Nanobody substitutions against a DUF1330 protein

The target is a DUF1330 domain-containing protein from Litoribrevibacter.

Target sequence: MAYEIHVGVRVEDEAGYQAYREGMYPILQKYQGDFVFDLSVDKLLKSPLEEAVNRVFIIRFCDQAKKEAFFSDPEYLAVRQQYFEPSVGYSAMLRAYDVESGIEG

Starting nanobody, numbered sequentially rather than by an antibody scheme: EVQLVESGGGLVQAGGSLGLSCSASGLSDSIDSMGWYRQAPGKQREFVARIYINGKTYYADTVKGRFTISRDNAKNTVYLQMNSLKPEDTAVYYCSSLTRDFQHYWGQGTLVTVSS

In silico complex, binder last:
């Protein structure tokens, strides 16, 4: 079963966030992860979140263990600390779920 | 199991100061940030302050210059120093932690009452 996480973030420094995406993506691929959906959000019309977000994305991993390993990888954590933390003022998990491997996005 | 325990709430006169603390357990390996939200009676919970593991801080506009968030990574503890308190700061203050995979955890809350 594949595993997906659905995340919203508020990007406050676009250049720094772009550097984060460039640094994290090769590491994400090492764990067989990839973006399925990646949106820049202009206007938030309805949301259960405590704060507004301007970027929404879905990452798919081949399983939950790979997702957990990615977020614990020391190289990823260094990229996150250097680029994500100074650039993102808010983030939240919207949903996480198992996906049947035959269901295509 | 994840536990967040707040302390330091109480009654304080307007213009006074109060310090809050929050300890996290069960999360030490995965914490990305810790912070504070507050909820006044009849209102929605609102953001107060957040601090990341690298020390980067974010504040709500209504508290900038008056509140300072800090943390002790060795103890997984976050502190909120509240100065120049106003009656509108009266609320239940909730500790929050966010993991690197974006999961939020909440404490039980501590009441801060600011009397005029």
């Amino acid at each position: 079963m594949a595993y997906e996480i659905h995340v919203g973030v508020r990007v406050e420094d676009e250049a720094g966030y772009q550097a984060y995406r460039e640094g994290m993506y090769p590491i994400l691929q090492k764990y067989q992860g990839d973006f399925v959906f990646d949106l820049s959000v202009d206007k938030l019309l309805k949301s259960p979140l405590e704060e507004a977000v301007n970027r929404v994305f879905i990452i798919r991993f081949c399983d939950q263990a790979k997702k957990e390993a990615f977020f614990s990888d020391p190289e990823y954590l260094a990229v996150r600390q250097q680029y994500f933390e100074p650039s993102v003022g808010y983030s939240a998990m919207l949903r996480a779920y198992d996906v049947e491997s035959g269901i295509e996005g | 199991e994840v536990q967040l325990v707040e302390s330091g709430g109480g009654l304080v006169q307007a213009g006074g100061s109060l310090g809050l603390s929050c300890s996290a357990s069960g999360l030490s390996d995965s914490i990305d940030s810790m912070g504070w939200y507050r909820q006044a009676p009849g209102k929605q919970r609102e953001f107060v302050a957040r601090i990341y593991i690298n020390g980067k801080t974010y504040y709500a506009d209504t508290v900038k210059g008056r509140f300072t968030i800090s943390r002790d990574n060795a103890k997984n503890t976050v502190y909120l120093q509240m100065n120049s308190l106003k009656p509108e700061d009266t609320a239940v203050y909730y500790c929050s932690s966010l993991t690197r995979d974006f999961q939020h955890y909440w404490g039980q809350g501590t009441l801060v009452t600011v009397s005029s």

All structures and binding outcomes here are computed predictions, and none has been measured in an experiment.

1. Q: What do Y52R, N54P, Y58Q and F102L do to the starting nanobody, our first parent? In CDR2, Tyr52, Asn54 and Tyr58 hydrogen-bond along the target's Gln81 to Val88 stretch. In CDR3, Phe102 nestles among target Val7, Phe71, Phe84 and Ser91 to Met93. A: The variant is predicted to bind far worse, with no reliable placement on the target. Disturbing both loops probably removes too much support, though no single substitution can be blamed.

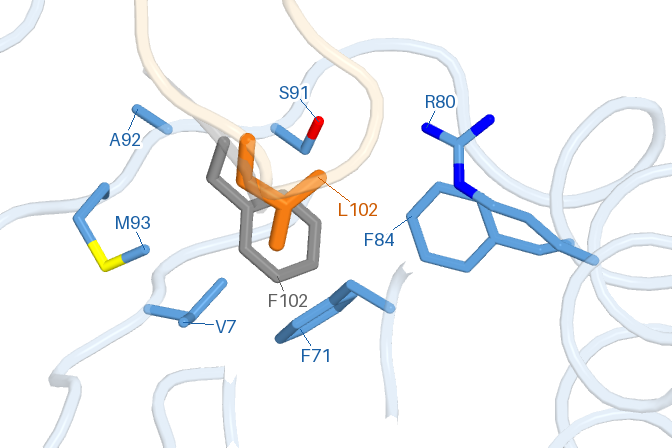
F102L beside target Val7, Phe71, Phe84 and Met93, with the old side chain gray, the new one orange and target residues blue. These views use one predicted model apiece and draw its polar contacts as dashes; the text goes by what most predictions agree on, which may be fewer bonds.

2. Q: How do D101E and H104N fare in CDR3? Asp101 forms a salt bridge with target Lys67 and touches target Phe71. His104 hydrogen-bonds to the backbone of target Ser91 and rests on target Ala92. A: Predicted binding is worse. Glu101 keeps the bridge, but Asn104 only brushes the target's strand, and binder Arg100 loses its backbone hydrogen bond to target Arg80. The loop may sit less well in this parent.

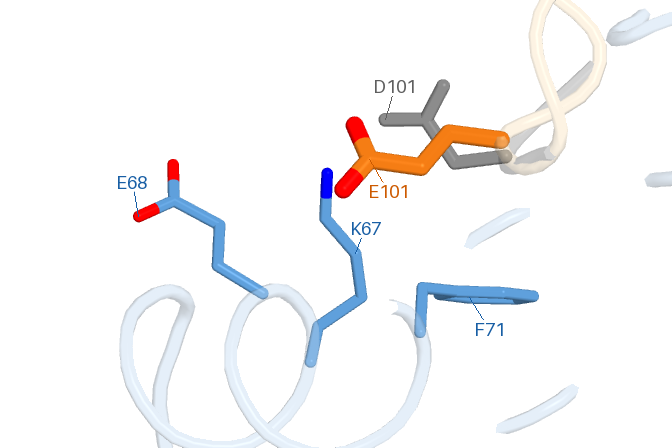
D101E with target Lys67, Glu68 and Phe71.

3. Q: What if D101E is paired with Q103E? Asp101 bridges to target Lys67, while Gln103 has no lasting contact. A: This pair is also predicted to bind worse. The bridge survives and Glu103 stays unengaged, but binder Arg100 again loses its bond to target Arg80, and binder Phe102 leaves target Phe84. With Arg100 next door, the longer glutamate at 101 may shift the loop.

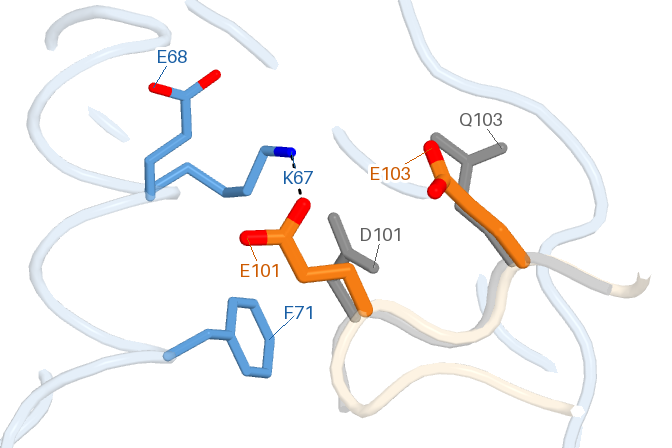
D101E and Q103E, with target Lys67, Glu68 and Phe71.

4. Q: What comes of Y58S and T99V? Tyr58 lies against target Glu12, Val88 and Gly89 and hydrogen-bonds to the backbone of target Glu85, Pro86 and Val88. Thr99 in CDR3 grazes target Arg80. A: The prediction is far worse binding, without a dependable pose. Serine keeps a hydroxyl but is probably too short to reach that backbone, although T99V may contribute.

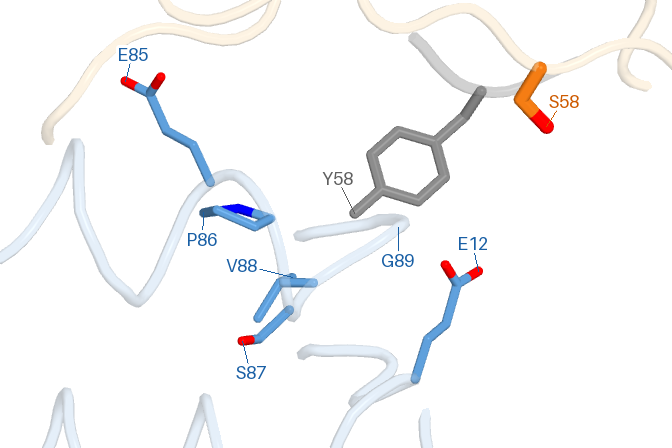
Y58S with target Glu12 and Glu85 to Gly89.

5. Q: What happens with D32T and R50F? Asp32 in CDR1 pairs with target Arg80. Arg50 in CDR2 pairs with target Glu51 and hydrogen-bonds to the backbone of target Gly89. Each also sits near a like charge, target Glu85 and Arg10 respectively. A: The variant is predicted to bind far worse and finds no convincing position. Losing both salt bridges likely outweighs any relief from repulsion.

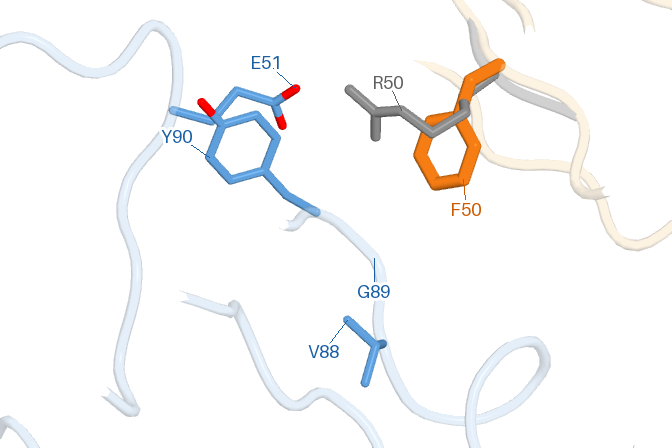
R50F, laid onto the parent's pose, with target Glu51, Val88, Gly89 and Tyr90.

6. Q: And D32F with D101N? These two aspartates pair with target Arg80 and Lys67 respectively. A: Modelled binding is far worse, and the placement is uncertain. Neither phenylalanine nor asparagine carries a charge, which suggests that this basic part of the target needs at least one acidic partner.

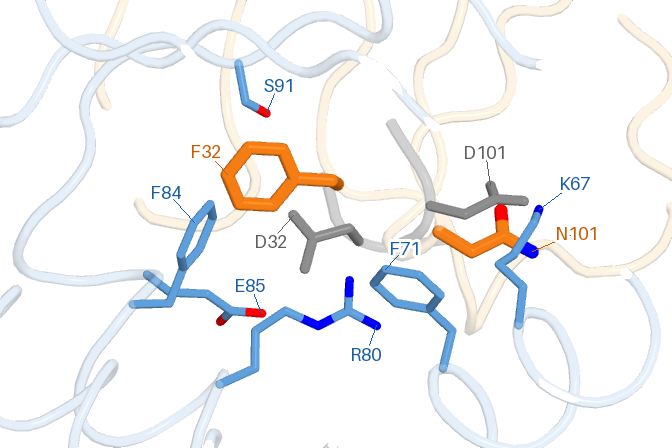
D32F and D101N, with target Lys67, Phe71, Arg80 and Glu85.

7. Q: How does the nanobody respond to I53R, Y58R and R100V? Ile53 touches target Gln81, and Tyr58 holds the target backbone around Pro86. Arg100 leans on target Leu77 and Arg80, bonding to the latter through its own backbone. A: Predicted binding is about the same, so the parent stays. Arg58 trades the tyrosine's hydrogen bonds for a salt bridge with target Glu12, near the like charge of target Arg10. Val100 preserves the old contacts, but Arg53 finds no steady partner and binder Asn54 loses hydrogen bonds. Gains and losses seem to cancel.

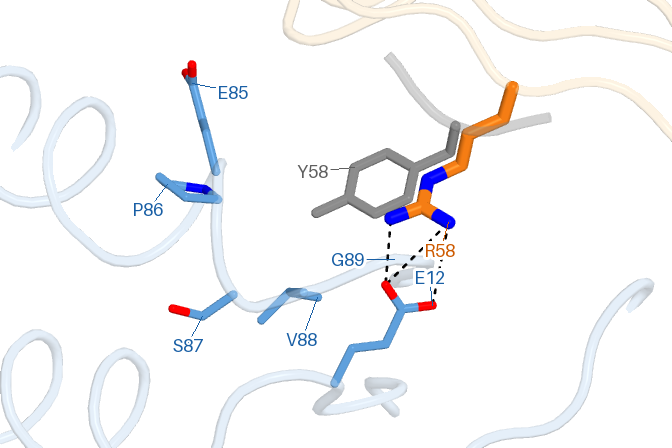
Y58R with target Glu12 and Glu85 to Gly89.

8. Q: What is the effect of D32M, L98Y and F102Y? Asp32 pairs with target Arg80, Leu98 in CDR3 skims target Ser91, and Phe102 occupies the pocket by target Val7 and Phe71. A: The variant is expected to bind far worse, with no trustworthy pose. A hydroxyl may be unwelcome in that largely nonpolar pocket, but the lost charge or added bulk at 98 could also be responsible.

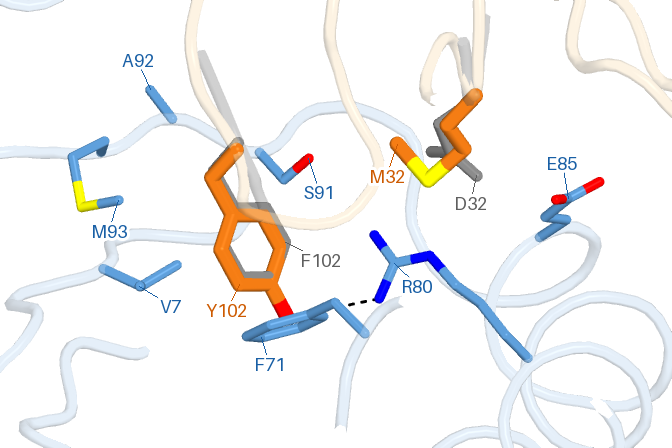
F102Y and D32M, with target Val7, Phe71, Arg80 and Met93.

9. Q: What if Y58R and R100V join Y52F and N54G? Tyr52 and Tyr58 both hydrogen-bond to the backbone of target Val88, Asn54 bonds to target Gln81 and Glu85, and Arg100 lies against target Leu77 and Arg80. A: This variant is predicted to bind better and becomes the parent. Arg58 bridges to target Glu12, and Val100 adds a nonpolar contact with target Phe71. Phe52 still touches target Glu85, and Gly54 keeps a backbone bond to it. Since variant 7 shares Y58R and R100V, the difference lies at 52 to 54, perhaps because glycine lets CDR2 settle.

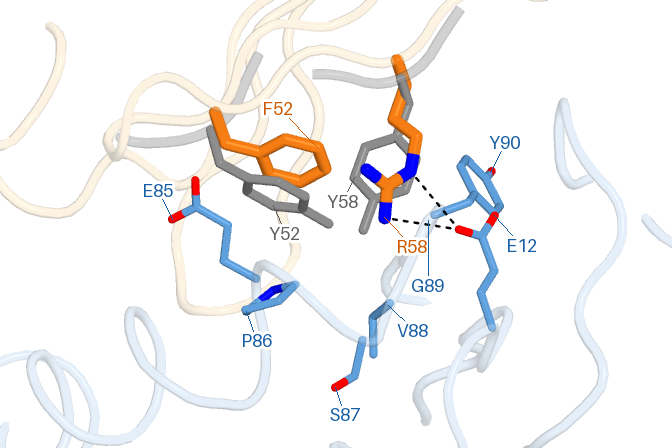
Y58R and Y52F, with target Glu12 and Glu85 to Tyr90.

10. Q: Where do G54Q and K56E lead? Gly54 bonds through its backbone to target Glu85, and its CDR2 neighbor Lys56 touches target Pro86 and hydrogen-bonds to its backbone. A: They lead to worse predicted binding. Gln54 reaches target Gln81, but both earlier hydrogen bonds disappear. Glu56 also brings a negative charge toward target Glu85, probably a poor match.

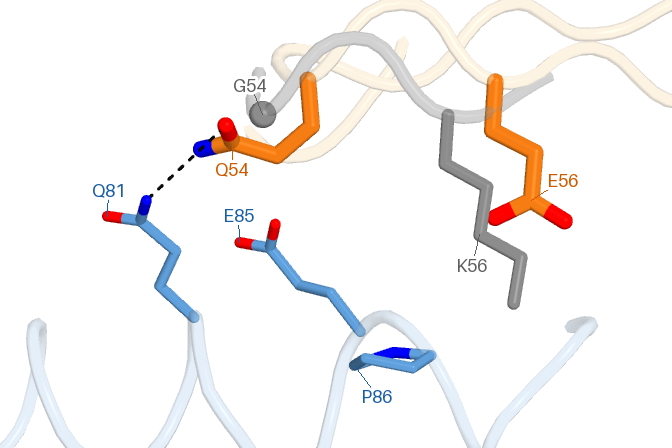
G54Q and K56E, with target Gln81, Glu85 and Pro86.

11. Q: What about I53R and K56V? Ile53 now just brushes target Glu85, while Lys56 holds target Pro86. A: The pair is predicted to bind better and is carried forward. Arg53 makes only faint contact, but Val56 settles against target Glu85, and binder Arg58 gains hydrogen bonds to the backbone of target Glu85 and Val88. A compact, neutral neighbor may help Arg58 fit.

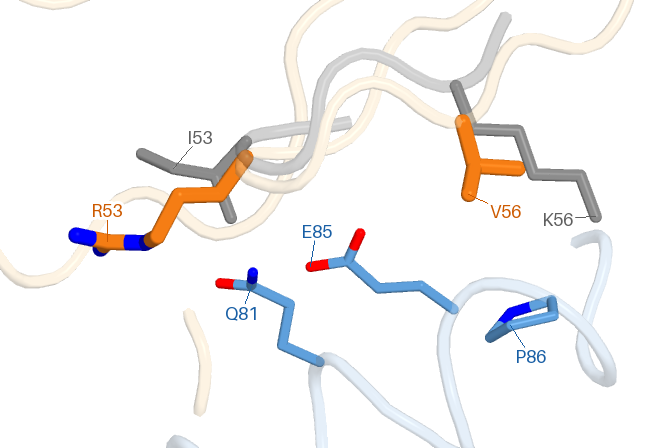
K56V and I53R, with target Gln81, Glu85 and Pro86.

12. Q: How do R53T, D101L and F102M compare with this parent? Arg53 grazes target Gln81 and Glu85, Asp101 pairs with target Lys67, and Phe102 fills its pocket and makes a backbone-to-backbone hydrogen bond with target Met93. A: Binding is predicted to be far worse. Thr53 stays marginal, and Leu101 touches target Phe71 but cannot form the bridge. Met102 keeps only target Val7, Phe71 and Met93, suggesting that a flexible chain fills the pocket less well than a ring.

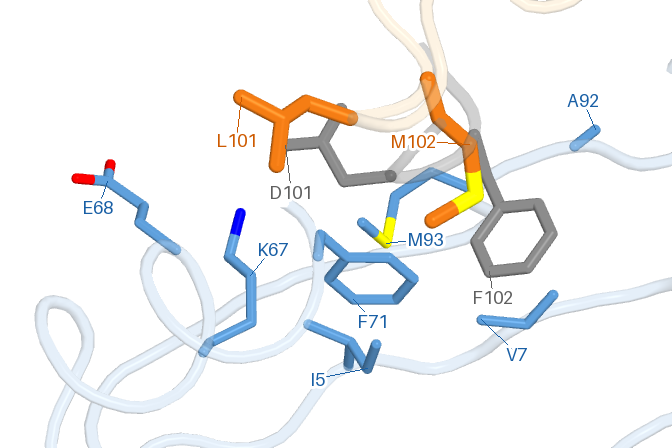
F102M and D101L, with target Val7, Lys67, Phe71 and Met93.

13. Q: What follows from S30L, R53K, D101E and H104N? Ser30 in CDR1 has no steady partner, and Arg53 only light contacts. Asp101 pairs with target Lys67, and His104 holds target Ser91 and Ala92. A: Predicted binding hardly changes, and the parent is kept. Leu30 and Lys53 merely skim the target. Glu101 retains the bridge and also lies against target Lys67, perhaps offsetting the looser contact of Asn104.

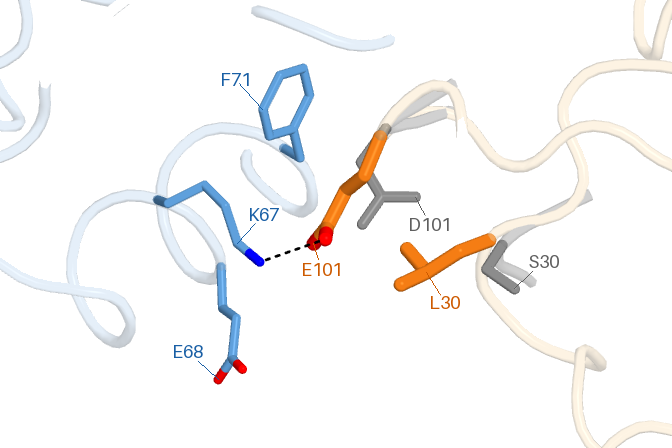
D101E and S30L, with target Lys67, Glu68 and Phe71.

14. Q: What do F52Y, G54N, R58K and F102H bring? Phe52 and Gly54 contact target Glu85, Arg58 binds target Glu12 and the backbone around target Pro86, and Phe102 sits in the pocket. A: The variant is predicted to bind far worse. Tyr52 bonds to the backbone of target Gly89, but Asn54 loses the backbone bond at its position, and Lys58 keeps only the salt bridge. His102 retains most pocket contacts, though its polar ring may suit them less. CDR2's loosened grip is another plausible cause.

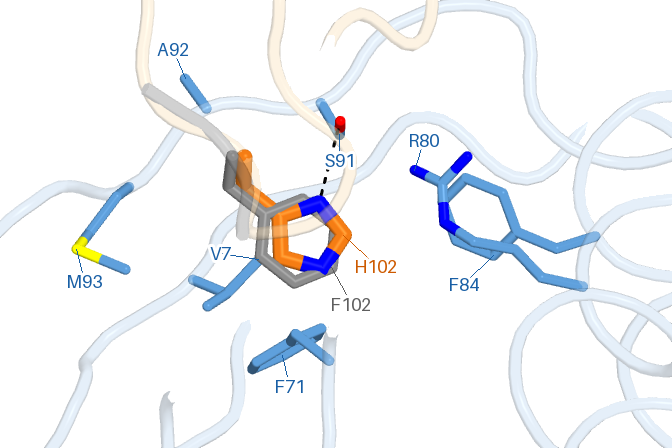
F102H with target Val7, Phe71, Phe84 and Met93.

15. Q: How do R50K, F52M and F102N fare? Arg50 binds target Glu51 and Gly89, Phe52 rests on target Glu85, and Phe102 reaches target Val7, Phe71 and Phe84. A: Far worse binding is predicted. Lys50 and Met52 preserve those contacts. Asn102 forms hydrogen bonds with target Arg80 and Ser91 but abandons the three hydrophobic residues, so an underfilled pocket is the likeliest explanation.

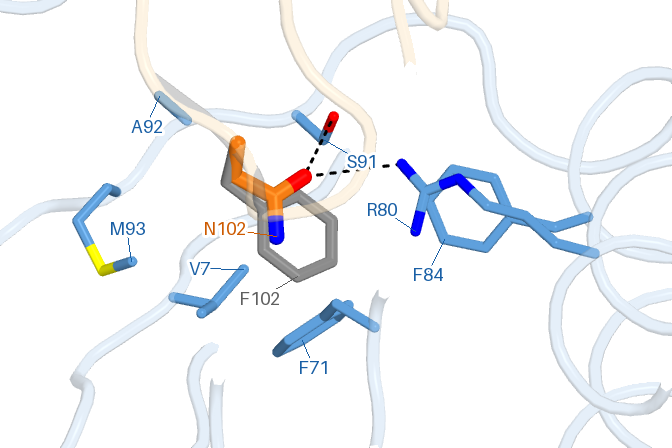
F102N with target Val7, Phe71, Arg80, Phe84 and Ser91.

16. Q: What happens with just G54N and H104N? Gly54 hydrogen-bonds to target Glu85, and His104 to the backbone of target Ser91. A: Computed binding is far worse. Both bonds vanish, and binder Phe52 and Val56 come away from target Glu85. Because variant 13 tolerates H104N, suspicion falls on G54N: this version of CDR2 may need glycine's backbone freedom.

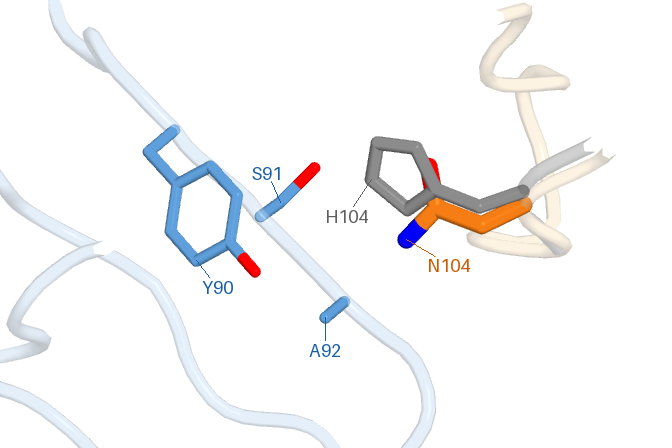
H104N with target Tyr90, Ser91 and Ala92.

17. Q: And S30I with D101E and H104N? Ser30 is unengaged, Asp101 contacts target Lys67 and Phe71, and His104 contacts target Ser91 and Ala92. A: The variant is predicted to bind better, making it the new parent. Ile30 gains a hydrophobic contact with target Leu77, Glu101 keeps the bridge, and Asn104 has no steady partner. The only differences from variant 13 are Ile30 for leucine and Arg53 for lysine, and the Leu77 contact plausibly explains the advantage.

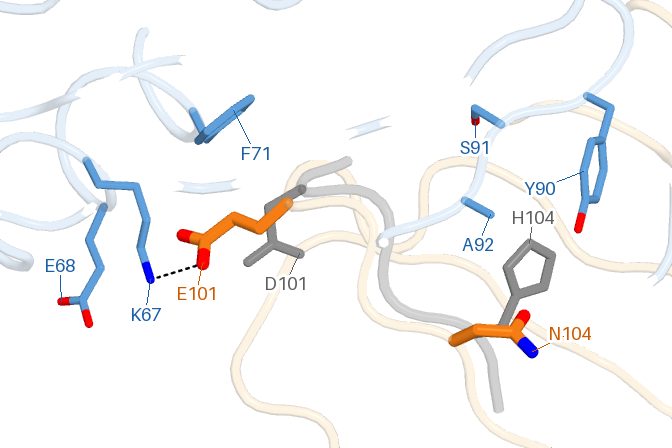
D101E and H104N, with target Lys67, Phe71, Ser91 and Ala92.

18. Q: What do R58K and V100S do? Arg58 pairs with target Glu12 and bonds to the backbone of target Glu85 and Val88. Val100 lies against target Phe71, Leu77 and Arg80. A: The pair is predicted to bind worse. Lys58 keeps the bridge but loses the backbone bonds, probably for lack of arginine's broad set of donors. Ser100 gains a hydrogen bond to the backbone of target Phe71 but gives up valine's nonpolar contacts.

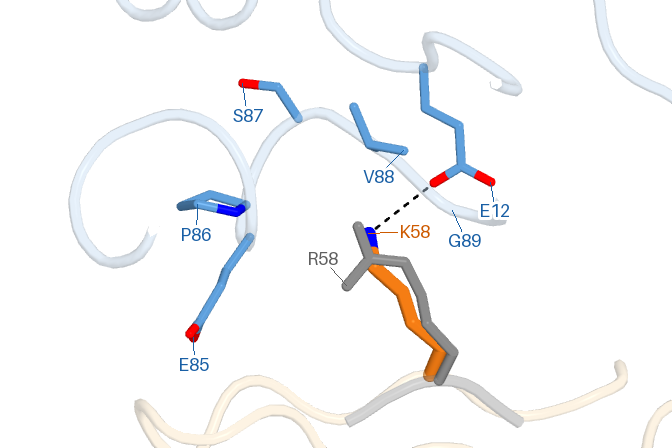
R58K with target Glu12 and Glu85 to Gly89.

19. Q: What results from F52Y and L98T? Phe52 touches target Glu85, and Leu98 now rests on target Ser91. A: Predicted binding is better, and both substitutions are kept. Tyr52 regains its hydrogen bond to the backbone of target Val88 and also touches target Phe84. Thr98 only grazes target Ser91, while binder Arg58 adds a bond to the backbone of target Pro86 and binder Asn104 meets target Ala92. The hydroxyl, bonding differently here than in variant 14, may help, though L98T could share the credit.

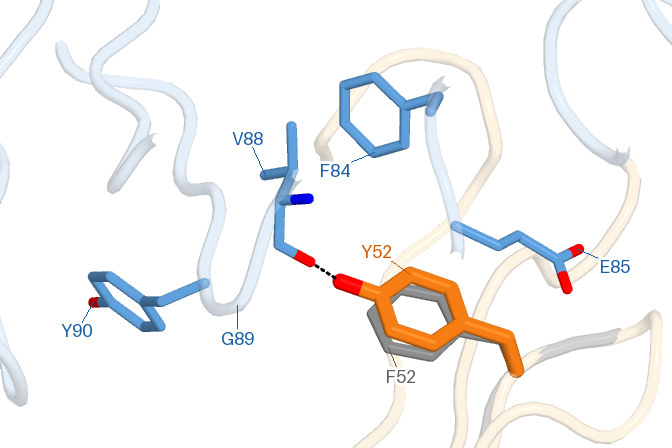
F52Y with target Phe84, Glu85, Val88, Gly89 and Tyr90.

Variant 19 is the best design overall, with a confidently modelled interface and far better predicted binding than the start.

Final sequence: EVQLVESGGGLVQAGGSLGLSCSASGLSDIIDSMGWYRQAPGKQREFVARIYRGGVTRYADTVKGRFTISRDNAKNTVYLQMNSLKPEDTAVYYCSSTTVEFQNYWGQGTLVTVSS

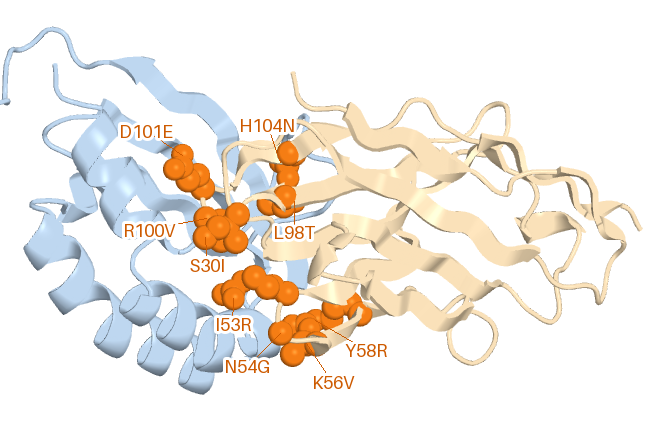
The final complex, with the target pale blue, the binder pale orange and side chains that differ from the start as orange spheres.

So what does this target want? The predictions favor phenylalanine at binder position 102, in the pocket lined by target Val7, Phe71, Phe84 and Met93. Every variant replacing it is predicted to bind far worse, though each carries other substitutions too. Nearby, they favor branched hydrophobic residues, with binder Ile30 against target Leu77 and binder Val100 against target Phe71.

They also favor matched charges: binder Asp32 with target Arg80, Arg50 with target Glu51, Arg58 with target Glu12, and either acid at 101 with target Lys67. Along the target's Glu85 to Val88 backbone, the preferred arrangement is hydrogen bonds from binder Tyr52 and Arg58, with small Gly54 and Val56 between them. The framework's Tyr37, Phe47 and Trp106, never varied, cover target Glu50 and Glu51.

The predictions argue against removing those charges, shortening position 58 or giving it lysine, placing an acid at 56, and putting a side chain back at 54 once CDR2 is remodelled. A new hydrogen bond at 100 or 102 appears a poor trade for lost hydrophobic contact.